Researcher: The target is a STAS/SEC14 domain-containing protein from Nitrospina, or possibly one domain of it: MIAVEKLGENRVSLTLPEKIEASDFPAAAPEVDGLIERYGHIRLLLNLASLRRWDGWQALKEHISFVRAHHQHIQRIAVVVGPLWQRIAVRVMRVILHARVRVFEVTELEAARAWLQGDGGK

The starting minibinder is: SRKDMRALFKLVLLIPFLAVVGSLVNLLEVIARGGSPEEIREARENFRQIVRASIEIAIEVAEELAEVEEEEEGEEEEEEEE

In silico complex, binder last:
Amino acid sequence: MIAVEKLGENRVSLTLPEKIEASDFPAAAPEVDGLIERYGHIRLLLNLASLRRWDGWQALKEHISFVRAHHQHIQRIAVVVGPLWQRIAVRVMRVILHARVRVFEVTELEAARAWLQGDGGK
Amino acid sequence: SRKDMRALFKLVLLIPFLAVVGSLVNLLEVIARGGSPEEIREARENFRQIVRASIEIAIEVAEELAEVEEEEEGEEEEEEEE
């Protein structure tokens, strides 16, 4: 299950489970949709540190659908990674990462929260 | 704009990339720790499903990007200008 934690105003934290199931993103969507409706856009802390895998094809498809539906309403994404494979994968993909995306290690969680709250506001 | 659409498609492709890498790492870990034949089979089958879905997603995204670029090319056509 995805743990949703409101960080204040338009900021929200999503903590992904070790195994993403097909119901996880649909279950998280209403709370995220409510913040987008209220504020127009949001800032997201995406904690991947515990994530290992997706439970089959449908879980991956639902994750993609969530991203397609919400991406244009996200001002900033702080991605928190833990295991070595995640840190490597993100470095491989950094050439395509948007300027609105910043990566933090799990030991830098407070810095990630501060960045989402910080100056720039935008 | 075209740059925003490209960024979206690349961001969408990040997810299946992580899924393929993560499911491969999971399979290798199950094998390395001496997982049961059932655990190895389940991890291998999940990896196969993720790879197949990721290829389908990548093809769909590539087709969408090509269509966007064709429309922009037909209208914008880079002026060799001057």

Where does it sit?

Modeller: Its two helices lie against a largely helical site. The target offers hydrophobic W54, W57, L60, I64 and V67, and a second patch running from W85 to I96, with R52, R68 and H71 at the margins. Every structure and outcome here is computed, and none is measured.

Researcher: Take K10→M/I15→Y in the binder's first helix. K10 rests on target I96, and I15 on target H63, I64 and V67.

Modeller: This is predicted to impair binding severely. No reliable pose emerges. Tyrosine may be too bulky for the isoleucine's place, but the edits cannot be separated.

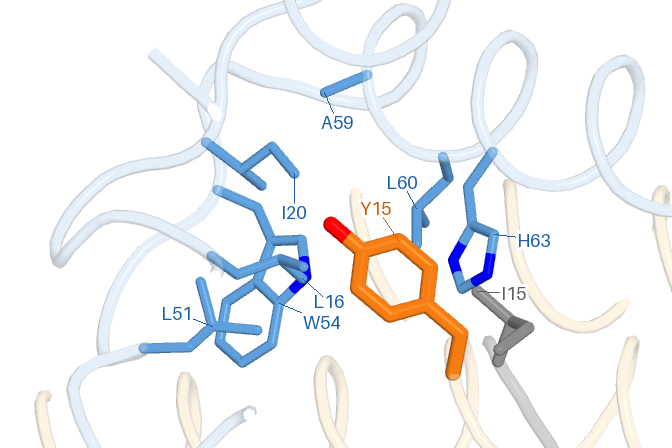
I15→Y near target L60 and H63, with the old side chain gray, the new one orange and target residues blue. The close-ups each come from a single predicted structure, whose polar contacts are dashed; some don't hold up in repeat predictions, and the text doesn't count them.

Researcher: What about L8→F/L14→F/E75→D? L8 touches target H71, L14 touches target M93, and E75 has no lasting contact.

Modeller: The variant is predicted to improve binding and becomes the current lead. F8 spans target V67, R68 and H71, while F14 covers target V90 and M93. D75 stays out of contact, and binder E60 gains a salt bridge to target R68. The broader rings plausibly bury more surface, though neither is tested alone.

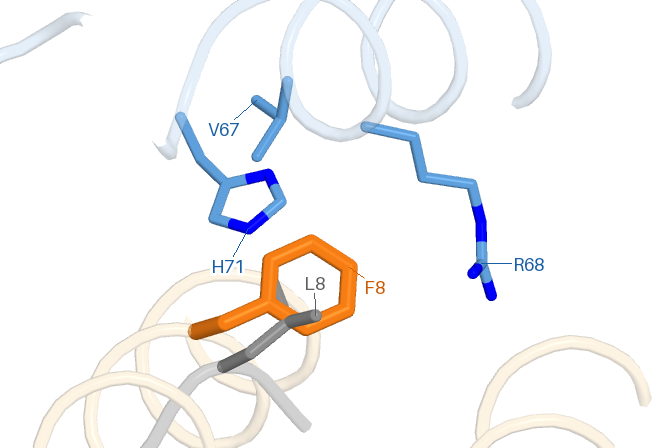
L8→F beside target V67, R68 and H71.

Researcher: On that lead, F14→Y/F17→L/L18→M? F14 meets target V90 and M93, F17 covers target A89, V92 and M93, and L18 grazes target L48, W54, W85 and A89.

Modeller: Predicted binding is essentially unchanged, so the lead stays. Y14 shifts to target I88 and V92, L17 loses contact, and M18 settles against target W54 and W85. Binder L11 gains a contact while V12, I15 and V25 each lose one, so gains may offset losses.

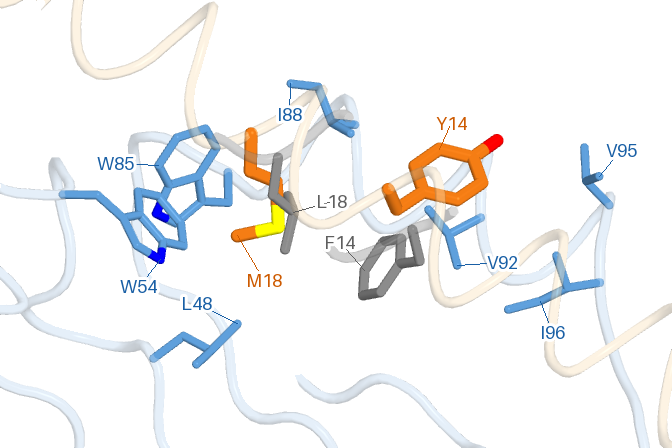
F14→Y/L18→M among target W54, W85, I88 and V92.

Researcher: V12→L/E29→W/N46→H? V12 touches target I64, E29 pairs with target R52, and N46, in the second helix, hydrogen-bonds to the backbone of target W54 and G56.

Modeller: Together they are predicted to impair binding greatly. L12 extends to target V67 and R68, but W29 loses the salt bridge, H46 keeps only the W54 bond, and binder I50 leaves target L60. Extra packing apparently cannot make up for those losses.

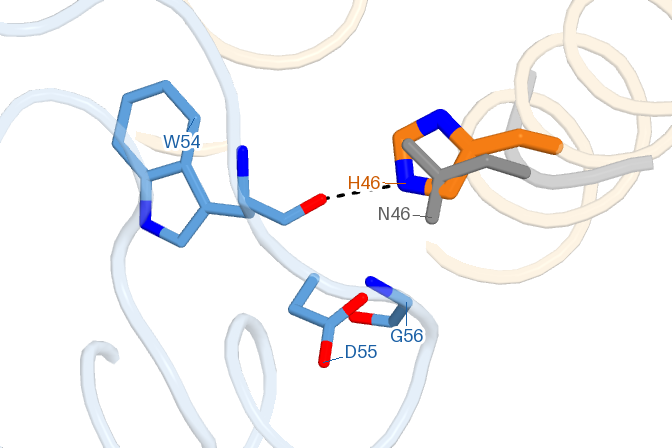
N46→H beside target W54, D55 and G56.

Researcher: Consider F17→G/V21→I. F17 lies across target A89, V92 and M93, and V21 against target W85.

Modeller: The pair is predicted to impair binding. G17 only brushes target M93, although I21 adds target A89 and binder L18 reaches M93. Glycine probably leaves a gap and makes the helix less stable.

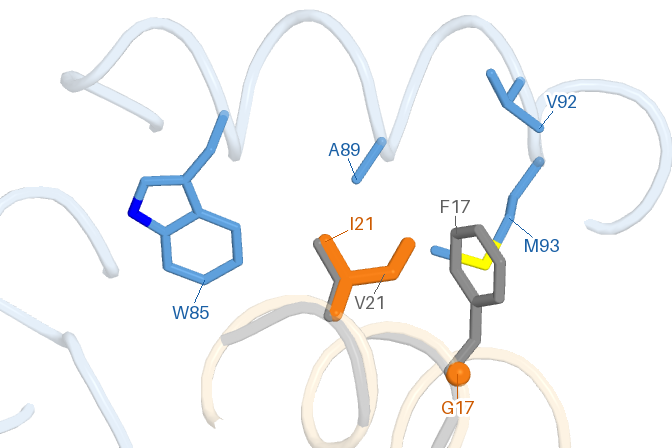
F17→G/V21→I facing target W85, A89, V92 and M93.

Researcher: And D4→A/F17→G? D4 skims target R100, and F17 has that same patch.

Modeller: This combination is predicted to impair binding sharply. Neither new residue holds a contact, and binder F14 loses target V90. Removing the ring may loosen its neighbour too, but the share due to A4 is unknown.

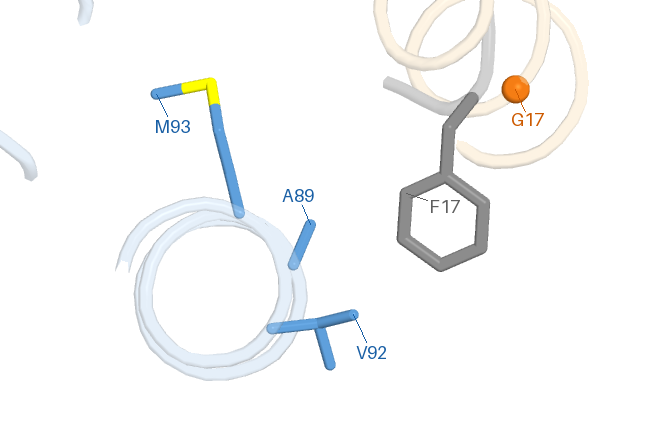
F17→G opposite target A89, V92 and M93.

Researcher: K10→V/A19→I/V25→F? In order, these residues touch target I96, W54 with L60, and W85.

Modeller: They are predicted to impair binding heavily, leaving no dependable pose. Isoleucine could crowd the space that alanine fits, though either other edit might be responsible.

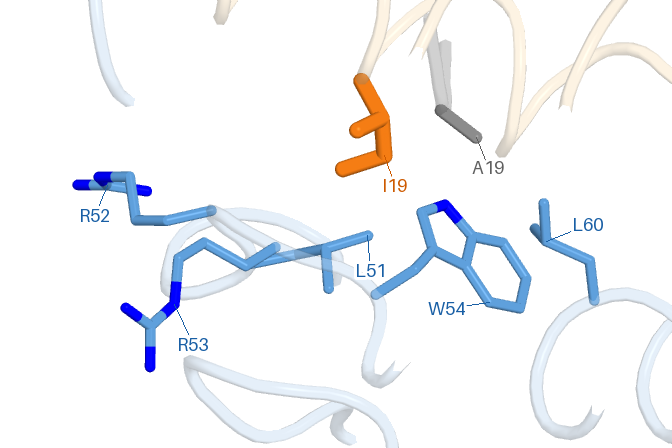
A19→I near target W54 and L60.

Researcher: What happens with E29→L/Q49→I/E60→R? The glutamates pair with target R52 and R68, respectively. Q49 lies on target G56 and W57, bonding to the W57 backbone.

Modeller: The variant is predicted to impair binding badly, and its placement is uncertain. Leucine and isoleucine side chains cannot replace those polar interactions, and the new arginine might repel target R68.

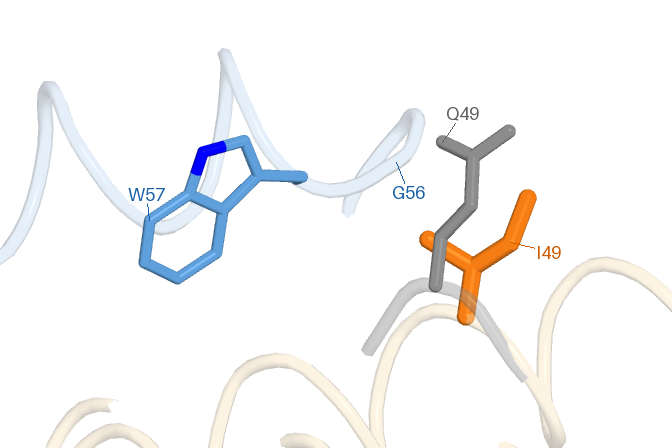
Q49→I beside target G56 and W57.

Researcher: F8→L/A19→S? F8 covers target V67, R68 and H71, and A19 sits against target W54 and L60.

Modeller: These edits are predicted to impair binding. L8 retains only H71, while S19 keeps both neighbours. That suggests the ring's reach matters, but a hydroxyl in hydrophobic surroundings could also be costly.

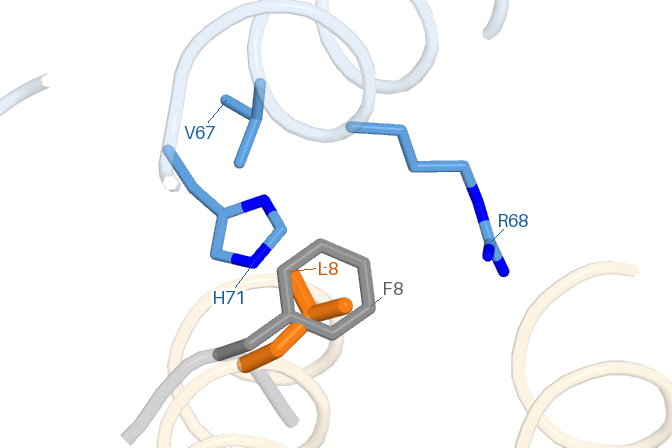
F8→L beside target V67, R68 and H71.

Researcher: How about L11→A/N46→D/A53→G? L11 grazes target I77, N46 bonds to the backbone of target W54 and G56, and A53 touches target W57.

Modeller: The set is predicted to impair binding substantially. A11 and D46 hold no contacts, and G53 only skims target W57 and L60. Binder Q49 loses its backbone bond, and binder E56 its salt bridge to target K61. Aspartate lacks asparagine's hydrogen-bond donor, which may help unseat this stretch.

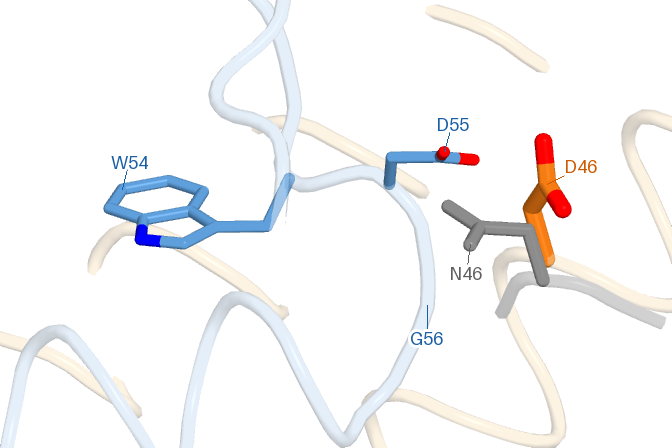
N46→D near target W54, D55 and G56.

Researcher: I50→H/E64→W? I50 sits on target G56 and L60, and E64 pairs with target R68.

Modeller: This is predicted to impair binding strongly, with no trustworthy pose. Histidine brings polarity to a hydrophobic contact and tryptophan removes a complementary charge, so either could contribute.

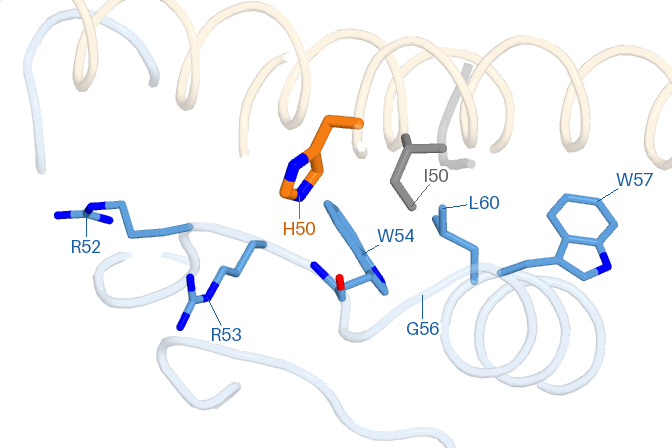
I50→H near target G56, W57 and L60.

Researcher: F17→V/E60→K/E64→Q? F17 covers target A89, V92 and M93, and both glutamates pair with target R68.

Modeller: The three are predicted to impair binding by a wide margin. V17 and K60 make no stable contact, and Q64 offers R68 only a hydrogen bond. Leucine at 17 also lost contact in a variant that held level, so the lost charge pairing may matter more here.

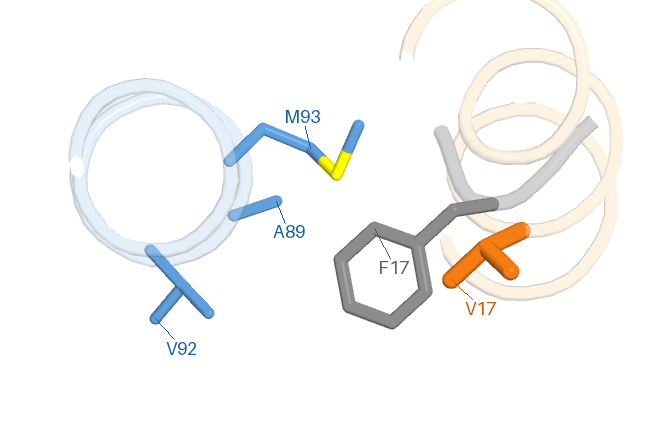
F17→V opposite target A89, V92 and M93.

Researcher: A7→F/A19→F/E29→K? A7 touches target H98, A19 meets target W54 and L60, and E29 pairs with target R52.

Modeller: This variant is predicted to impair binding severely and cannot be placed with confidence. Crowding by the rings, or lysine facing an arginine, could explain it.

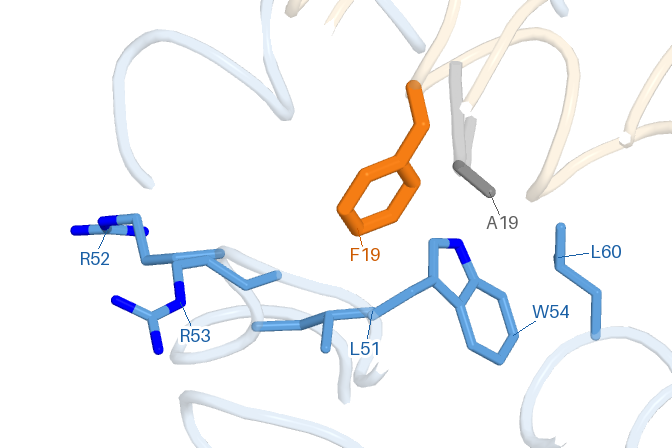
A19→F near target W54 and L60.

Researcher: K10→L/I15→Y/Q49→N? K10 touches target I96, I15 meets target H63, I64 and V67, and Q49 bonds to the backbone of target W57.

Modeller: The edits are predicted to impair binding greatly, and no clear pose forms. Tyrosine may again be too large and asparagine too short, but both Y15 variants also replace K10.

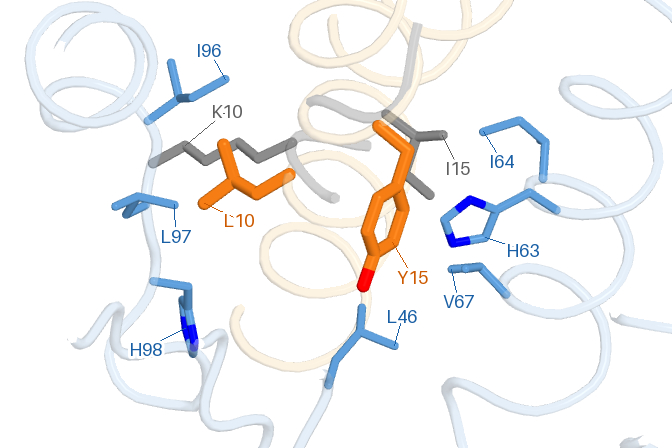
I15→Y/K10→L among target H63, I64, V67 and I96.

Researcher: K10→F/N46→G/I50→W? K10 rests on target I96, N46 bonds to target W54 and G56, and I50 lies on target G56 and L60.

Modeller: That is predicted to impair binding heavily, with the pose unresolved. Glycine removes the bonding amide, and tryptophan probably struggles to fit so close to the target backbone.

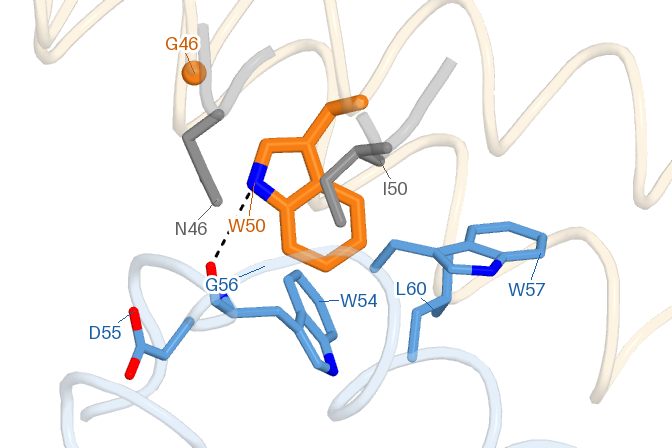
I50→W/N46→G near target W54, G56 and L60.

Researcher: V12→T/F17→G/E29→A? V12 touches target I64, F17 covers target A89, V92 and M93, and E29 pairs with target R52.

Modeller: Together these are predicted to impair binding sharply. T12 keeps I64, but G17 and A29 lose their partners. Binder R52 and E56 pick up target W57, apparently too little to offset the missing ring and salt bridge.

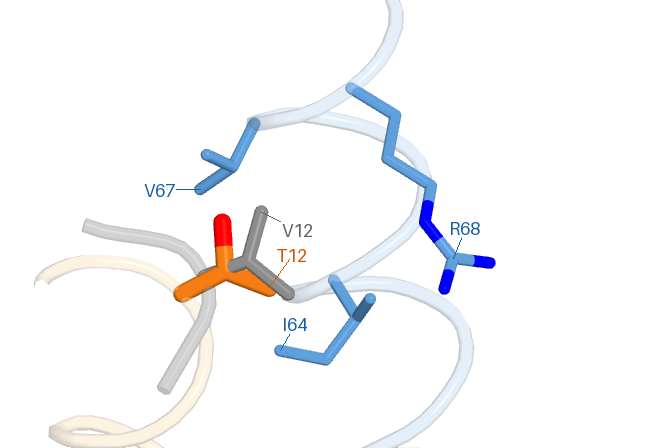
V12→T beside target I64, V67 and R68.

Researcher: D4→A/P16→S? D4 just reaches target R100, and P16 brushes target L60 and I64.

Modeller: The pair is predicted to improve binding and becomes the current lead. A4 rests on target Q72, while S16 has no lasting contact. Binder F8 adds target I64 and binder L13 gains target I96, although binder A7 loses its contact and binder E56 and E60 their salt bridges. Removing a mid-helix proline may let the helix seat better. A4 also appeared in a poor variant with G17, and neither edit is isolated.

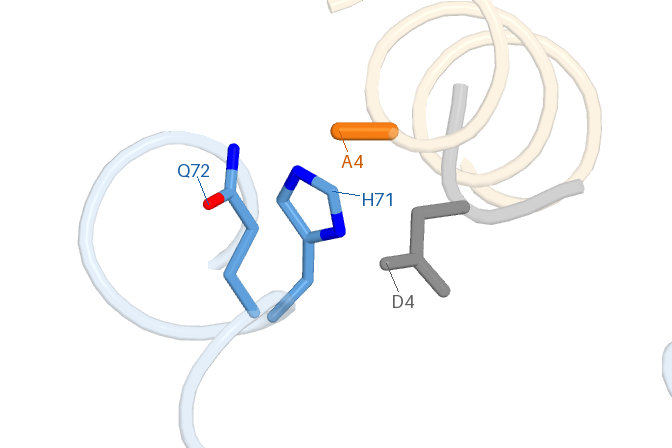
D4→A near target H71 and Q72, with the old binder laid onto the new pose.

Researcher: From there, A4→N/G22→Y? A4 touches target Q72, and G22 grazes target R52 and W85.

Modeller: This is predicted to impair binding greatly. Yet N4 hydrogen-bonds to Q72, and Y22 contacts target L51, R52, W54, W85 and Q86. The contacts do not explain the result, though forcing a ring into a glycine's space may cause strain.

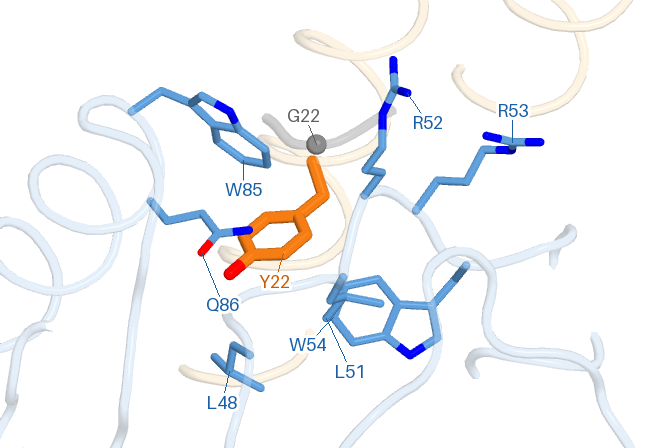
G22→Y among target L51, R52, W54, W85 and Q86.

Researcher: Which design comes out best overall?

Modeller: The one carrying D4→A/L8→F/L14→F/P16→S/E75→D. It has a confidently modelled interface and is predicted to improve binding greatly over the start: SRKAMRAFFKLVLFISFLAVVGSLVNLLEVIARGGSPEEIREARENFRQIVRASIEIAIEVAEELAEVEEEEEGDEEEEEEE

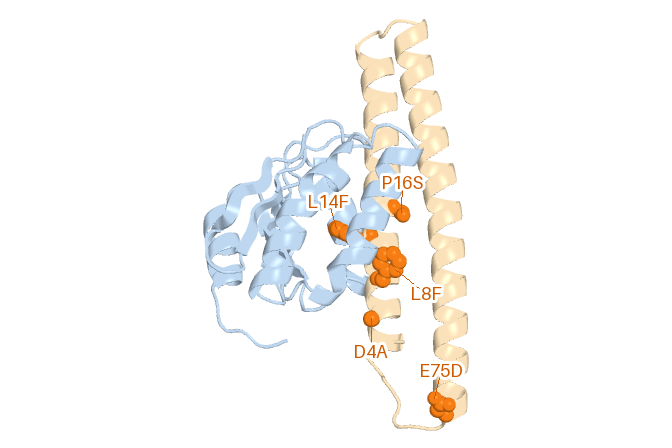
The final complex, with the target pale blue, the binder pale orange and side chains that differ from the start as orange spheres.

Researcher: So what does this target want?

Modeller: The predictions favor a hydrophobic first helix, with binder F8 over target I64, V67, R68 and H71, and binder F14 and F17 around target M93. They favor aliphatic side chains at binder 12, 15, 50 and 57 along the target's L60 to V67 stretch, and valines at binder 21 and 25 on target W85. Small residues suit binder 4, 19, 22 and 53, and the best design has serine instead of proline at 16.

Around that core, they favor the amides of binder N46 and Q49 bonding to the target backbone, with binder E29 and E64 facing target R52 and R68. Designs that lose these polar partners, replace K10, put glycine at 17, or place large rings at binder 15, 19, 22 or 50 fare poorly in prediction. Since the edits come in groups, each preference remains an inference.